A lysine on one of the target's helices offers a binder both a positive charge and a long hydrocarbon stem to lean on. The target is a nucleotide excision repair endonuclease from Bacillaceae, possibly a single domain of it, and the binder is a nanobody. All structures and binding effects here are computed, not measured, and may be mistaken.

Target: MIKIVIPKTDVFILKQKQLGDISEPKLSSIYGFTDYRKIPRDVAGIYMFFNKNGELLYCGQTVKLRQRIRSHFNGTTVINFNLDEVYKIAVFFVPDALDREIYESYIINKLEAKYNIDKVFFRKVEPLPNSNNHN

Starting nanobody: EVQLVESGGGLVQAGGSLRLSCAASGFTFPISVTTWYRQAPGKEREWVAAIFTGDIINYADSVKGRFTISRDNSKNTVYLQMNSLKPEDTAVYYCNVEVHPNIYTPYEYWGQGTQVTVSS

Predicted complex (target, then binder):
């Protein structure tokens, strides 16, 4: 495997029940992520979901980080694992589309993401009947 | 040693302006994000504004259009310009700094806070 330098994380969001600005709704009442608004609107990049043990659960890329993460936790995307396992969300900003594709594929395989279905080369993956891997 | 010093708080009449400063010293890694928080008596601490590397900026909806965050890298200082102040802006304002040396672990630092009081 070629060696790519993964950028430093720009925003960390840790699972908490109560944060500063209470006017902004939680990502979900179950998951307790109220600090996700630290992620600016309309910024492209890579997002990573980690469990309490620091294992990568899922990695994605998108043109709108804040909206995509909200959509996952509000149930408007197809995701194949229980999101209450997510303890930490980490994102870094990447405006270039090609760079986002390269980083996503590299991170999925280098960190052995547990629940990604597409772009996985370190394990066998069985397709879901209705899987939808949104950007 | 790492230090964050807030200043610029005070008493101001509604409709007035204040400029808060957060001076950072002693950091061995580049600062990844500087955030202003505030806490009114008897209320939860709330997020106000953040400035990231590359001057990406984000505001809470309650202050957008009234507050402006900025940075002077030569002084290692982040500012919060607060205009059109309202009594509900009365709080202790805290500077928060995060250093992100990798993809796994944030390091977080807090200042002591500066009081802002807006009279009607």
């Amino acid at each position: 495997m070629i060696k790519i330098v993964i950028p430093k994380t720009d925003v960390f969001i840790l699972k908490q029940k109560q944060l500063g600005d209470i006017s902004e709704p939680k990502l979900s009442s179950i998951y307790g992520f109220t600090d996700y608004r630290k992620i600016p609107r309309d910024v492209a990049g890579i997002y990573m979901f980690f469990n309490k043990n620091g294992e990568l659960l899922y990695c994605g890329q998108t043109v709108k980080l804040r909206q995509r993460i909200r959509s996952h936790f509000n149930g408007t995307t197809v995701i194949n694992f229980n999101l209450d396992e997510v303890y930490k969300i980490a994102v870094f900003f990447v405006p270039d589309a090609l760079d986002r594709e390269i980083y996503e594929s590299y991170i999925i395989n280098k960190l052995e993401a547990k629940y990604n279905i597409d772009k996985v080369f370190f394990r066998k993956v069985e397709p879901l009947p209705n899987s939808n891997n949104h950007n | 040693e790492v230090q964050l010093v807030e200043s610029g708080g005070g008493l101001v009449q509604a409709g007035g302006s204040l400029r808060l400063s957060c001076a950072a010293s002693g950091f061995t890694f580049p600062i990844s994000v500087t955030t202003w928080y505030r806490q009114a008596p008897g209320k939860e601490r709330e997020w106000v504004a953040a400035i990231f590397t590359g001057d990406i900026i984000n505001y809470a909806d309650s202050v957008k259009g009234r507050f402006t965050i900025s940075r002077d890298n030569s002084k290692n200082t982040v500012y919060l310009q607060m205009n059109s102040l309202k009594p509900e802006d009365t709080a202790v304002y805290y500077c928060n700094v995060e250093v992100h040396p990798n993809i796994y672990t944030p390091y977080e630092y807090w200042g002591q806070g500066t009081q802002v009081t807006v009279s009607s």

Numbering runs sequentially along each chain, without an antibody scheme. That lysine, K38, initially pairs with the nanobody's E98 and rests against its framework W47. CDR2 covers the target's V11, P40 and F93, while CDR3 lies along I6, T9, F12 and F50.

## Position 102

What does the CDR3 swap N102D do? Computed binding stays about level. Asparagine only grazes the target's K8, T9 and F12, and aspartate grazes the last two, so the new charge finds no partner. The nanobody's I103 loses its backbone hydrogen bond to T9, at no evident cost. The starting design is kept.

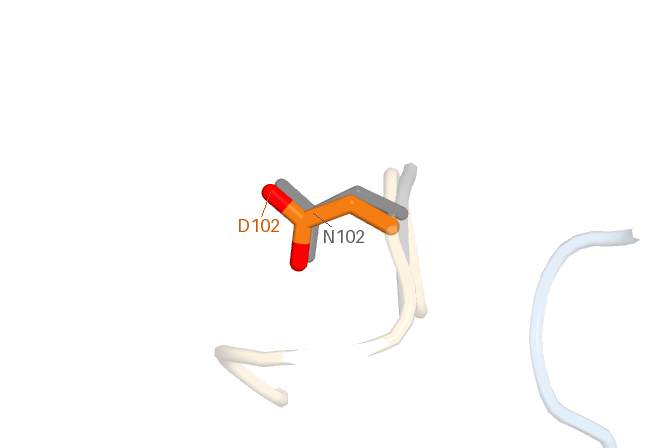
N102D, with the old side chain gray and the new one orange; target residues, blue in these close-ups, are too distant to appear here. In every panel, a dashed line is a polar contact in that particular model; the discussion ignores those that don't recur across predictions.

## Positions 52 and 53

How does CDR2 respond to F52L with T53H? This mutant is expected to be a much weaker binder, and it cannot be placed reliably on the target. F52 packs against the target's V11, P40 and F93, while T53 just brushes D10. Leucine may be too small for that hydrophobic patch, though the bulkier histidine could also be responsible.

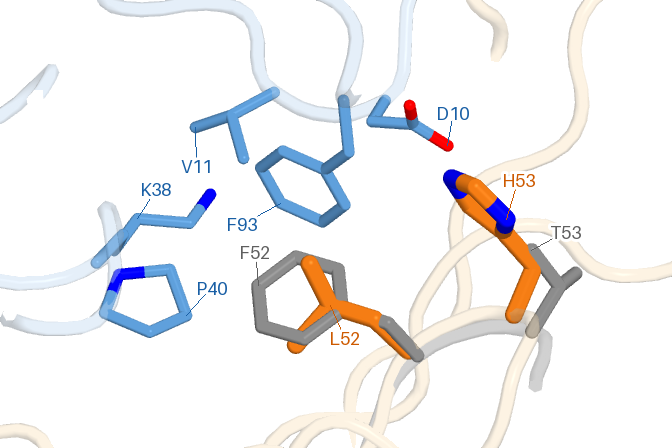
F52L and T53H, overlaid on the earlier pose, with target D10, V11, K38, P40 and F93.

## Positions 53 and 101

What about T53N with P101D in CDR3? The pair is predicted to weaken binding, leaving the pose uncertain. The old residues hardly reach the target's D10 and K8, respectively, so contacts explain little. Losing proline might loosen the loop.

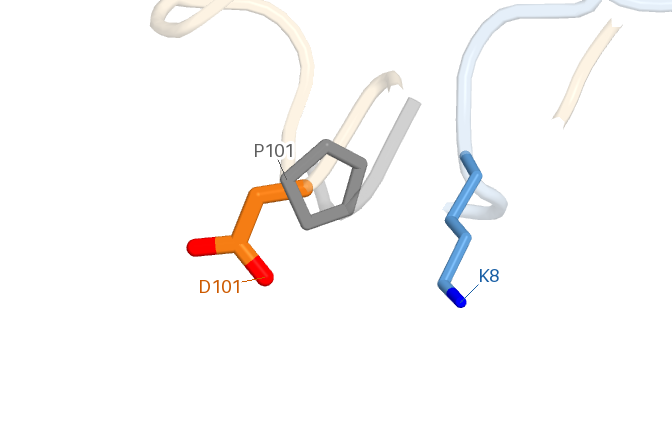
P101D beside target K8.

## Position 103

What happens with I103S in CDR3? Computed binding goes down sharply, and no dependable pose emerges. Isoleucine packs on the target's I6 and bonds through its backbone to T9. Serine has the same backbone, so the loss of hydrophobic bulk is the likely cause.

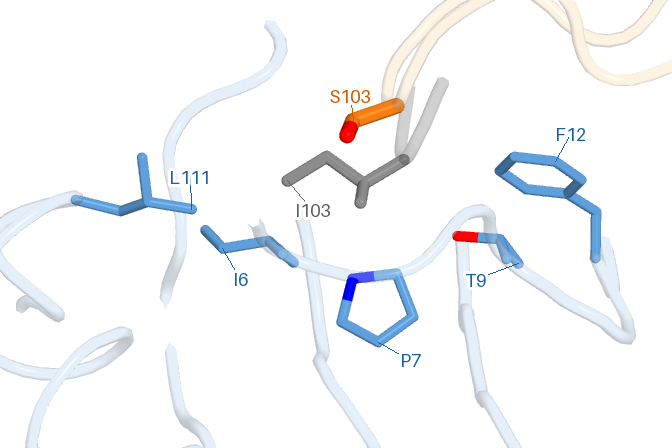
I103S, overlaid on the earlier pose, with target I6, P7, T9, F12 and L111.

## Position 58

How does N58I in CDR2 fare? It is expected to reduce affinity greatly, with no trustworthy pose. Asparagine hydrogen-bonds to the backbone of the target's R37 and K38 and touches P40. Isoleucine's side chain cannot form such bonds, which suggests that this spot needs a polar group.

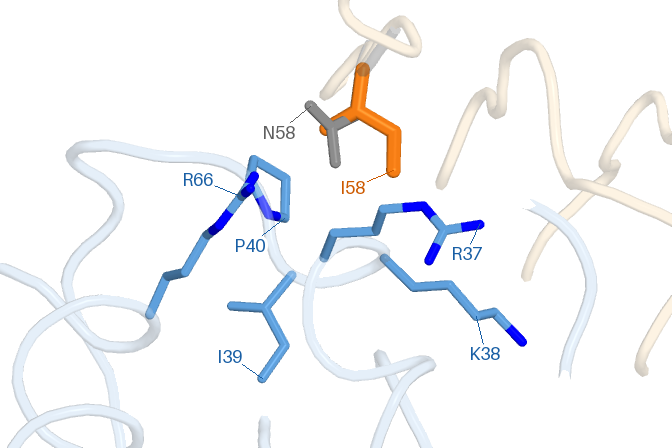
N58I, overlaid on the earlier pose, with target R37, K38, I39, P40 and R66.

## Positions 101 and 104

What follows from P101L and Y104R, both in CDR3? The mutant is predicted to bind worse, and its placement is doubtful. P101 only skims the target's K8, but Y104 packs on F50 and makes a backbone hydrogen bond to K88. Arginine would bring positive charge near that lysine and remove a ring, although the proline's loss may also matter.

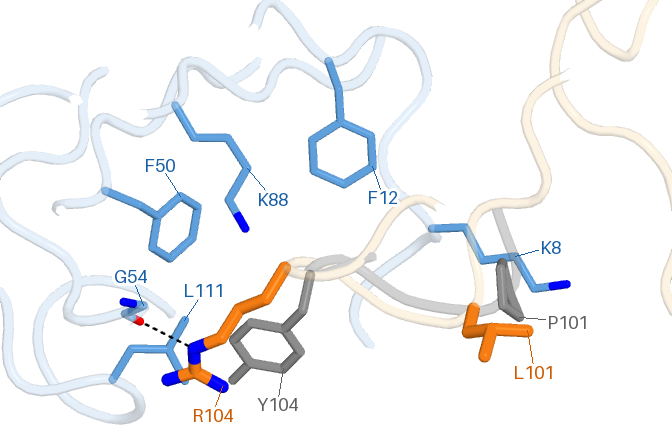
Y104R and P101L with target K8, F12, F50, G54, K88 and L111.

## Positions 98 and 104

And E98D with Y104M? This CDR3 pair is predicted to weaken binding severely, giving no reliable pose. Aspartate may be too short to keep E98's salt bridge to the target's K38, and methionine lacks the ring that Y104 sets against F50. Either could account for the result.

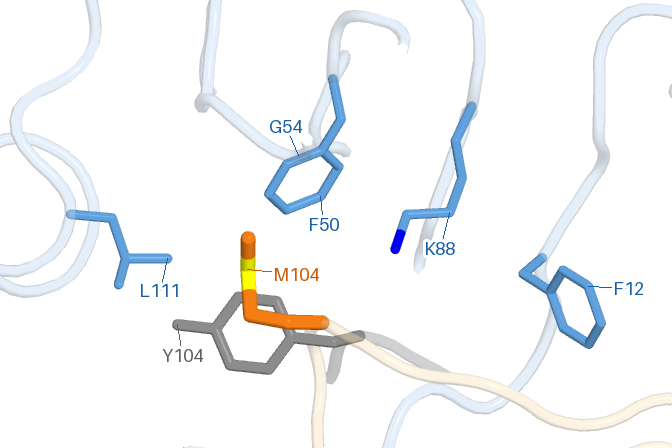
Y104M with target F12, F50, G54, K88 and L111.

## Position 106

What does P106R do in CDR3? It is expected to enhance affinity. Arginine packs on the target's F12, as proline did, and its long stem and flat charged tip may suit an aromatic ring better. Elsewhere, the target's R41 loses both a salt bridge with framework D61 and an unfavorable approach to framework K64. These contacts do not settle the cause, but the mutant becomes the best design so far.

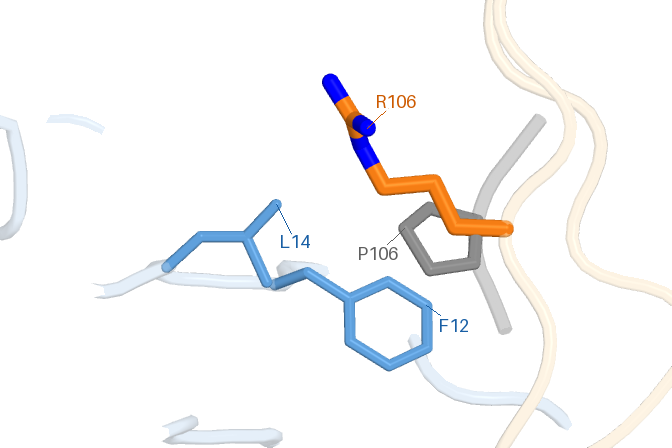
P106R with target F12 and L14.

## Positions 54 and 103

With R106 in place, what do G54R in CDR2 and I103Y bring? Computed binding goes up. Glycine had no lasting contact, whereas arginine forms a salt bridge with the target's D10. Tyrosine keeps isoleucine's contacts with I6 and T9 and extends to the hydrophobic F50 and L111.

Nearby, the nanobody's N102 gains a backbone-to-backbone bond with T9, and Y104 settles against the target's own G54 and K88. The nanobody's F52 and H100 lose packing on F93 and T9, respectively. Either swap could drive the gain, and both are carried forward.

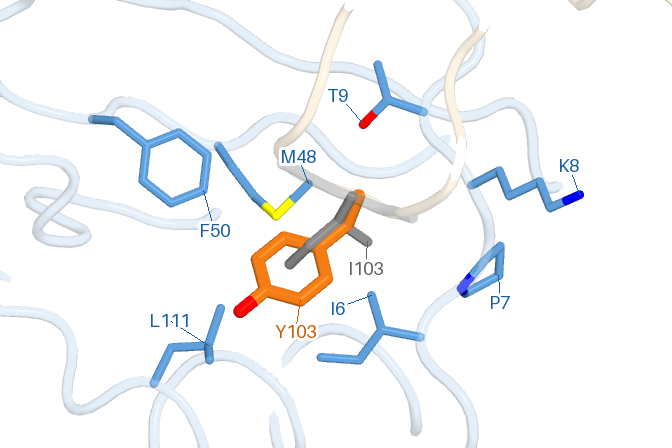
I103Y with target I6, P7, K8, T9, M48, F50 and L111.

## Positions 54 and 103 again

How do R54G and Y103H compare with the best design so far? The mutant is expected to be a far weaker binder, with an unresolved pose. Glycine cannot bridge to the target's D10, and histidine, smaller and more polar than tyrosine, probably suits I6, F50 and L111 poorly.

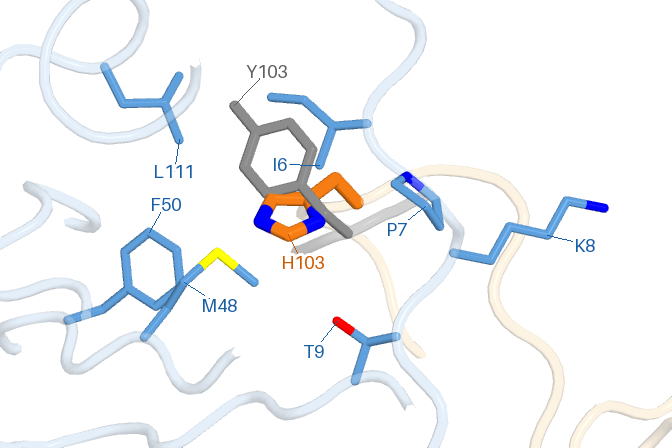
Y103H, overlaid on the earlier pose, with target I6, P7, K8, T9, M48, F50 and L111.

## Positions 54 and 102

What comes of R54M with N102R? Computed binding goes down steeply. Uncharged methionine gives up the salt bridge to the target's D10 and finds no stable contact. Arginine at 102 loses the backbone bond to T9 and merely grazes T9 and the like-charged K8. The nanobody's F52 regains F93, apparently too little to compensate.

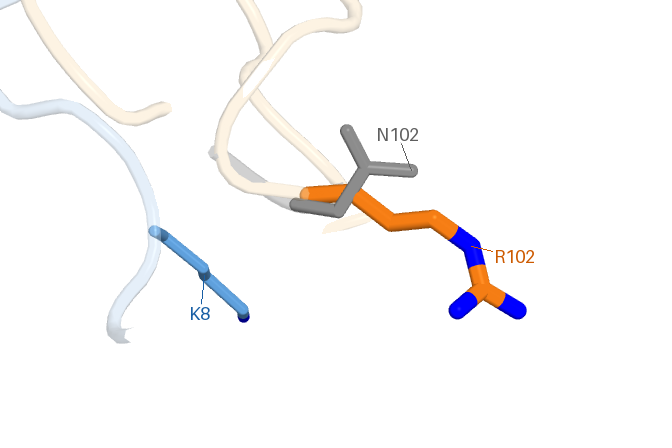
N102R beside target K8.

## Positions 53 and 103

What is the effect of T53S with Y103I? The pair is expected to reduce affinity. Serine loses threonine's faint touch on the target's D10. Isoleucine holds I6 and T9 but misses F50 and L111. The nanobody's N102 loses its T9 bond, and Y104 its packing on the target's G54 and K88. Although the nanobody's F52 and R54 pick up contacts with F93, the smaller side chain at 103 plausibly costs more.

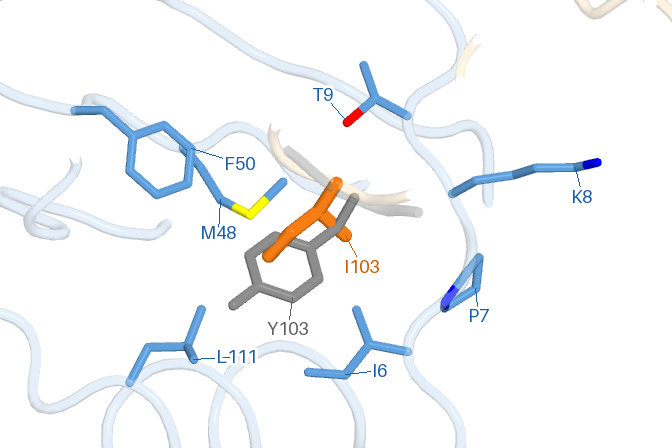
Y103I with target I6, P7, K8, T9, M48, F50 and L111.

## Positions 102 and 103

What if Y103I comes with N102S instead? This mutant is predicted to bind much worse. Isoleucine again misses the target's F50 and L111, and Y104 again loses packing. Serine makes no backbone bond to T9, only glancing contacts with K8, T9 and F12. The nanobody's F52 and H100 recover packing on F93 and T9. Both Y103I mutants point toward tyrosine, though neither tests it alone.

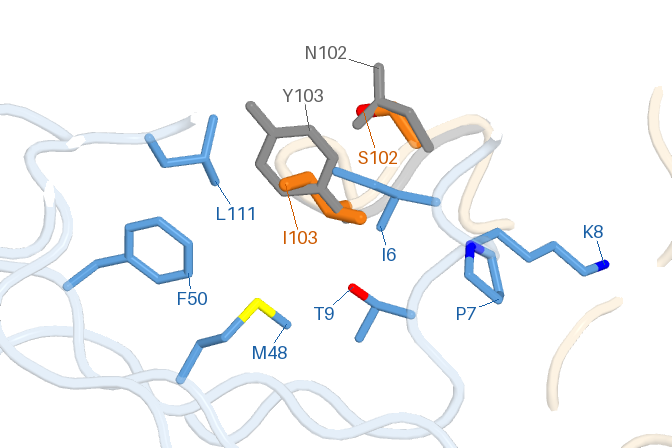
Y103I and N102S with target I6, P7, K8, T9, M48, F50 and L111.

## Positions 33 and 58

What happens when V33E in CDR1 accompanies N58S? Together they are predicted to strengthen binding. Valine made no consistent contact, but glutamate packs on the target's V11, hydrogen-bonds to F12's backbone and forms a salt bridge with K38, which E98 gives up. Serine loses asparagine's contacts with R37 and P40, yet keeps the bond to K38's backbone and packs on that lysine.

The nanobody's W47 also gains the target's D35, F52 regains F93, and T53 hydrogen-bonds to D10. The swaps' separate contributions are unknown, and both join the best design so far.

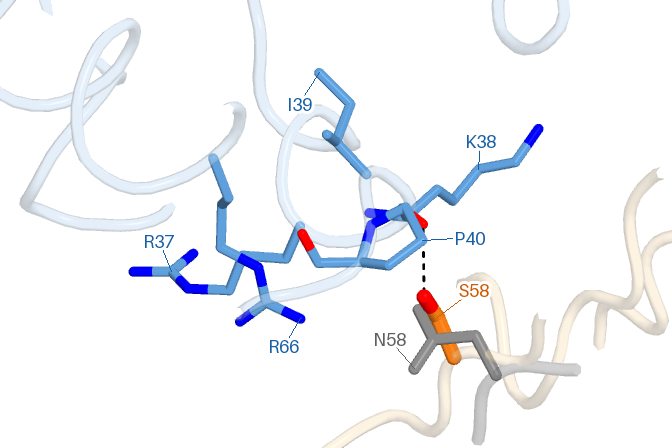
N58S with target R37, K38, I39, P40 and R66.

## Positions 58 and 98

How does that design take S58G with E98D? It is expected to become a much weaker binder, with no convincing pose. Glycine removes the hydroxyl that reaches the backbone of the target's K38. E98 now only brushes F12 and K38, so position 58 is the likelier cause, though E98D is never tested alone.

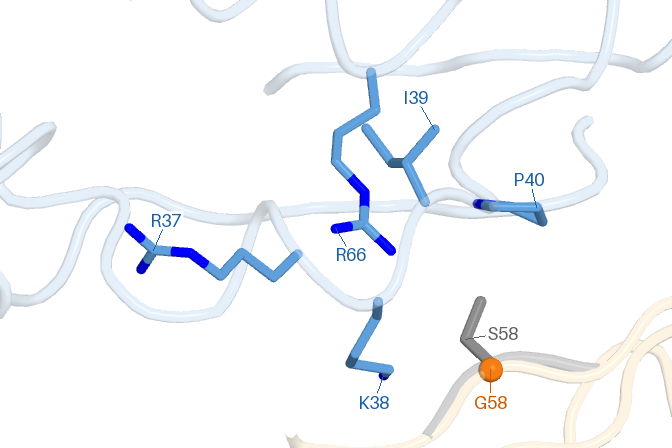
S58G, overlaid on the earlier pose, with target R37, K38, I39, P40 and R66.

## What the target wants

The best design overall carries V33E, G54R, N58S, I103Y and P106R. It is predicted to bind far better than the start, with a confidently modelled interface.

Final nanobody: EVQLVESGGGLVQAGGSLRLSCAASGFTFPISETTWYRQAPGKEREWVAAIFTRDIISYADSVKGRFTISRDNSKNTVYLQMNSLKPEDTAVYYCNVEVHPNYYTRYEYWGQGTQVTVSS

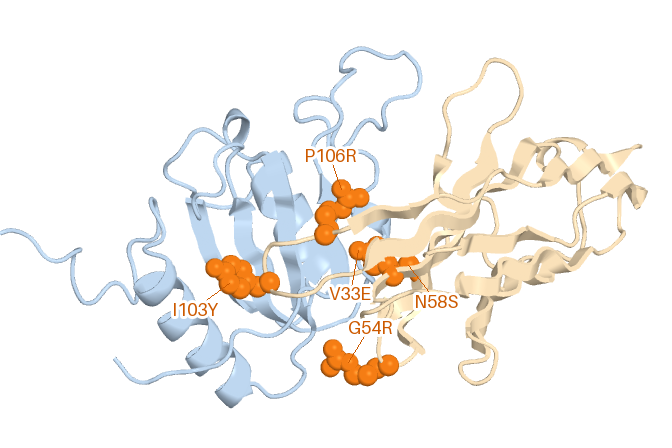
The final complex, with the target pale blue, the nanobody pale orange and the changed side chains as orange spheres.

The predictions favor surrounding the target's K38 with an acid at nanobody position 33, polar side chains at 35 and 58, and packing from W47. They also favor arginine at 54, beside T53, facing the target's D10.

Hydrophobic patches appear to want large side chains. The nanobody's F52 and I56 cover P40 and F93, Y103 spans I6, M48, F50 and L111, Y104 meets F50, and R106 lies on F12 and L14. CDR3 also holds the target's T9 through hydrogen bonds from positions 100, 102 and 103.

The clearest things to avoid are a small polar residue at 103 and a hydrophobic one such as isoleucine at 58. Paired swaps also argue, less firmly, against removing the rings at 52 and 104, the charge at 54 or the proline at 101, and against shortening E98.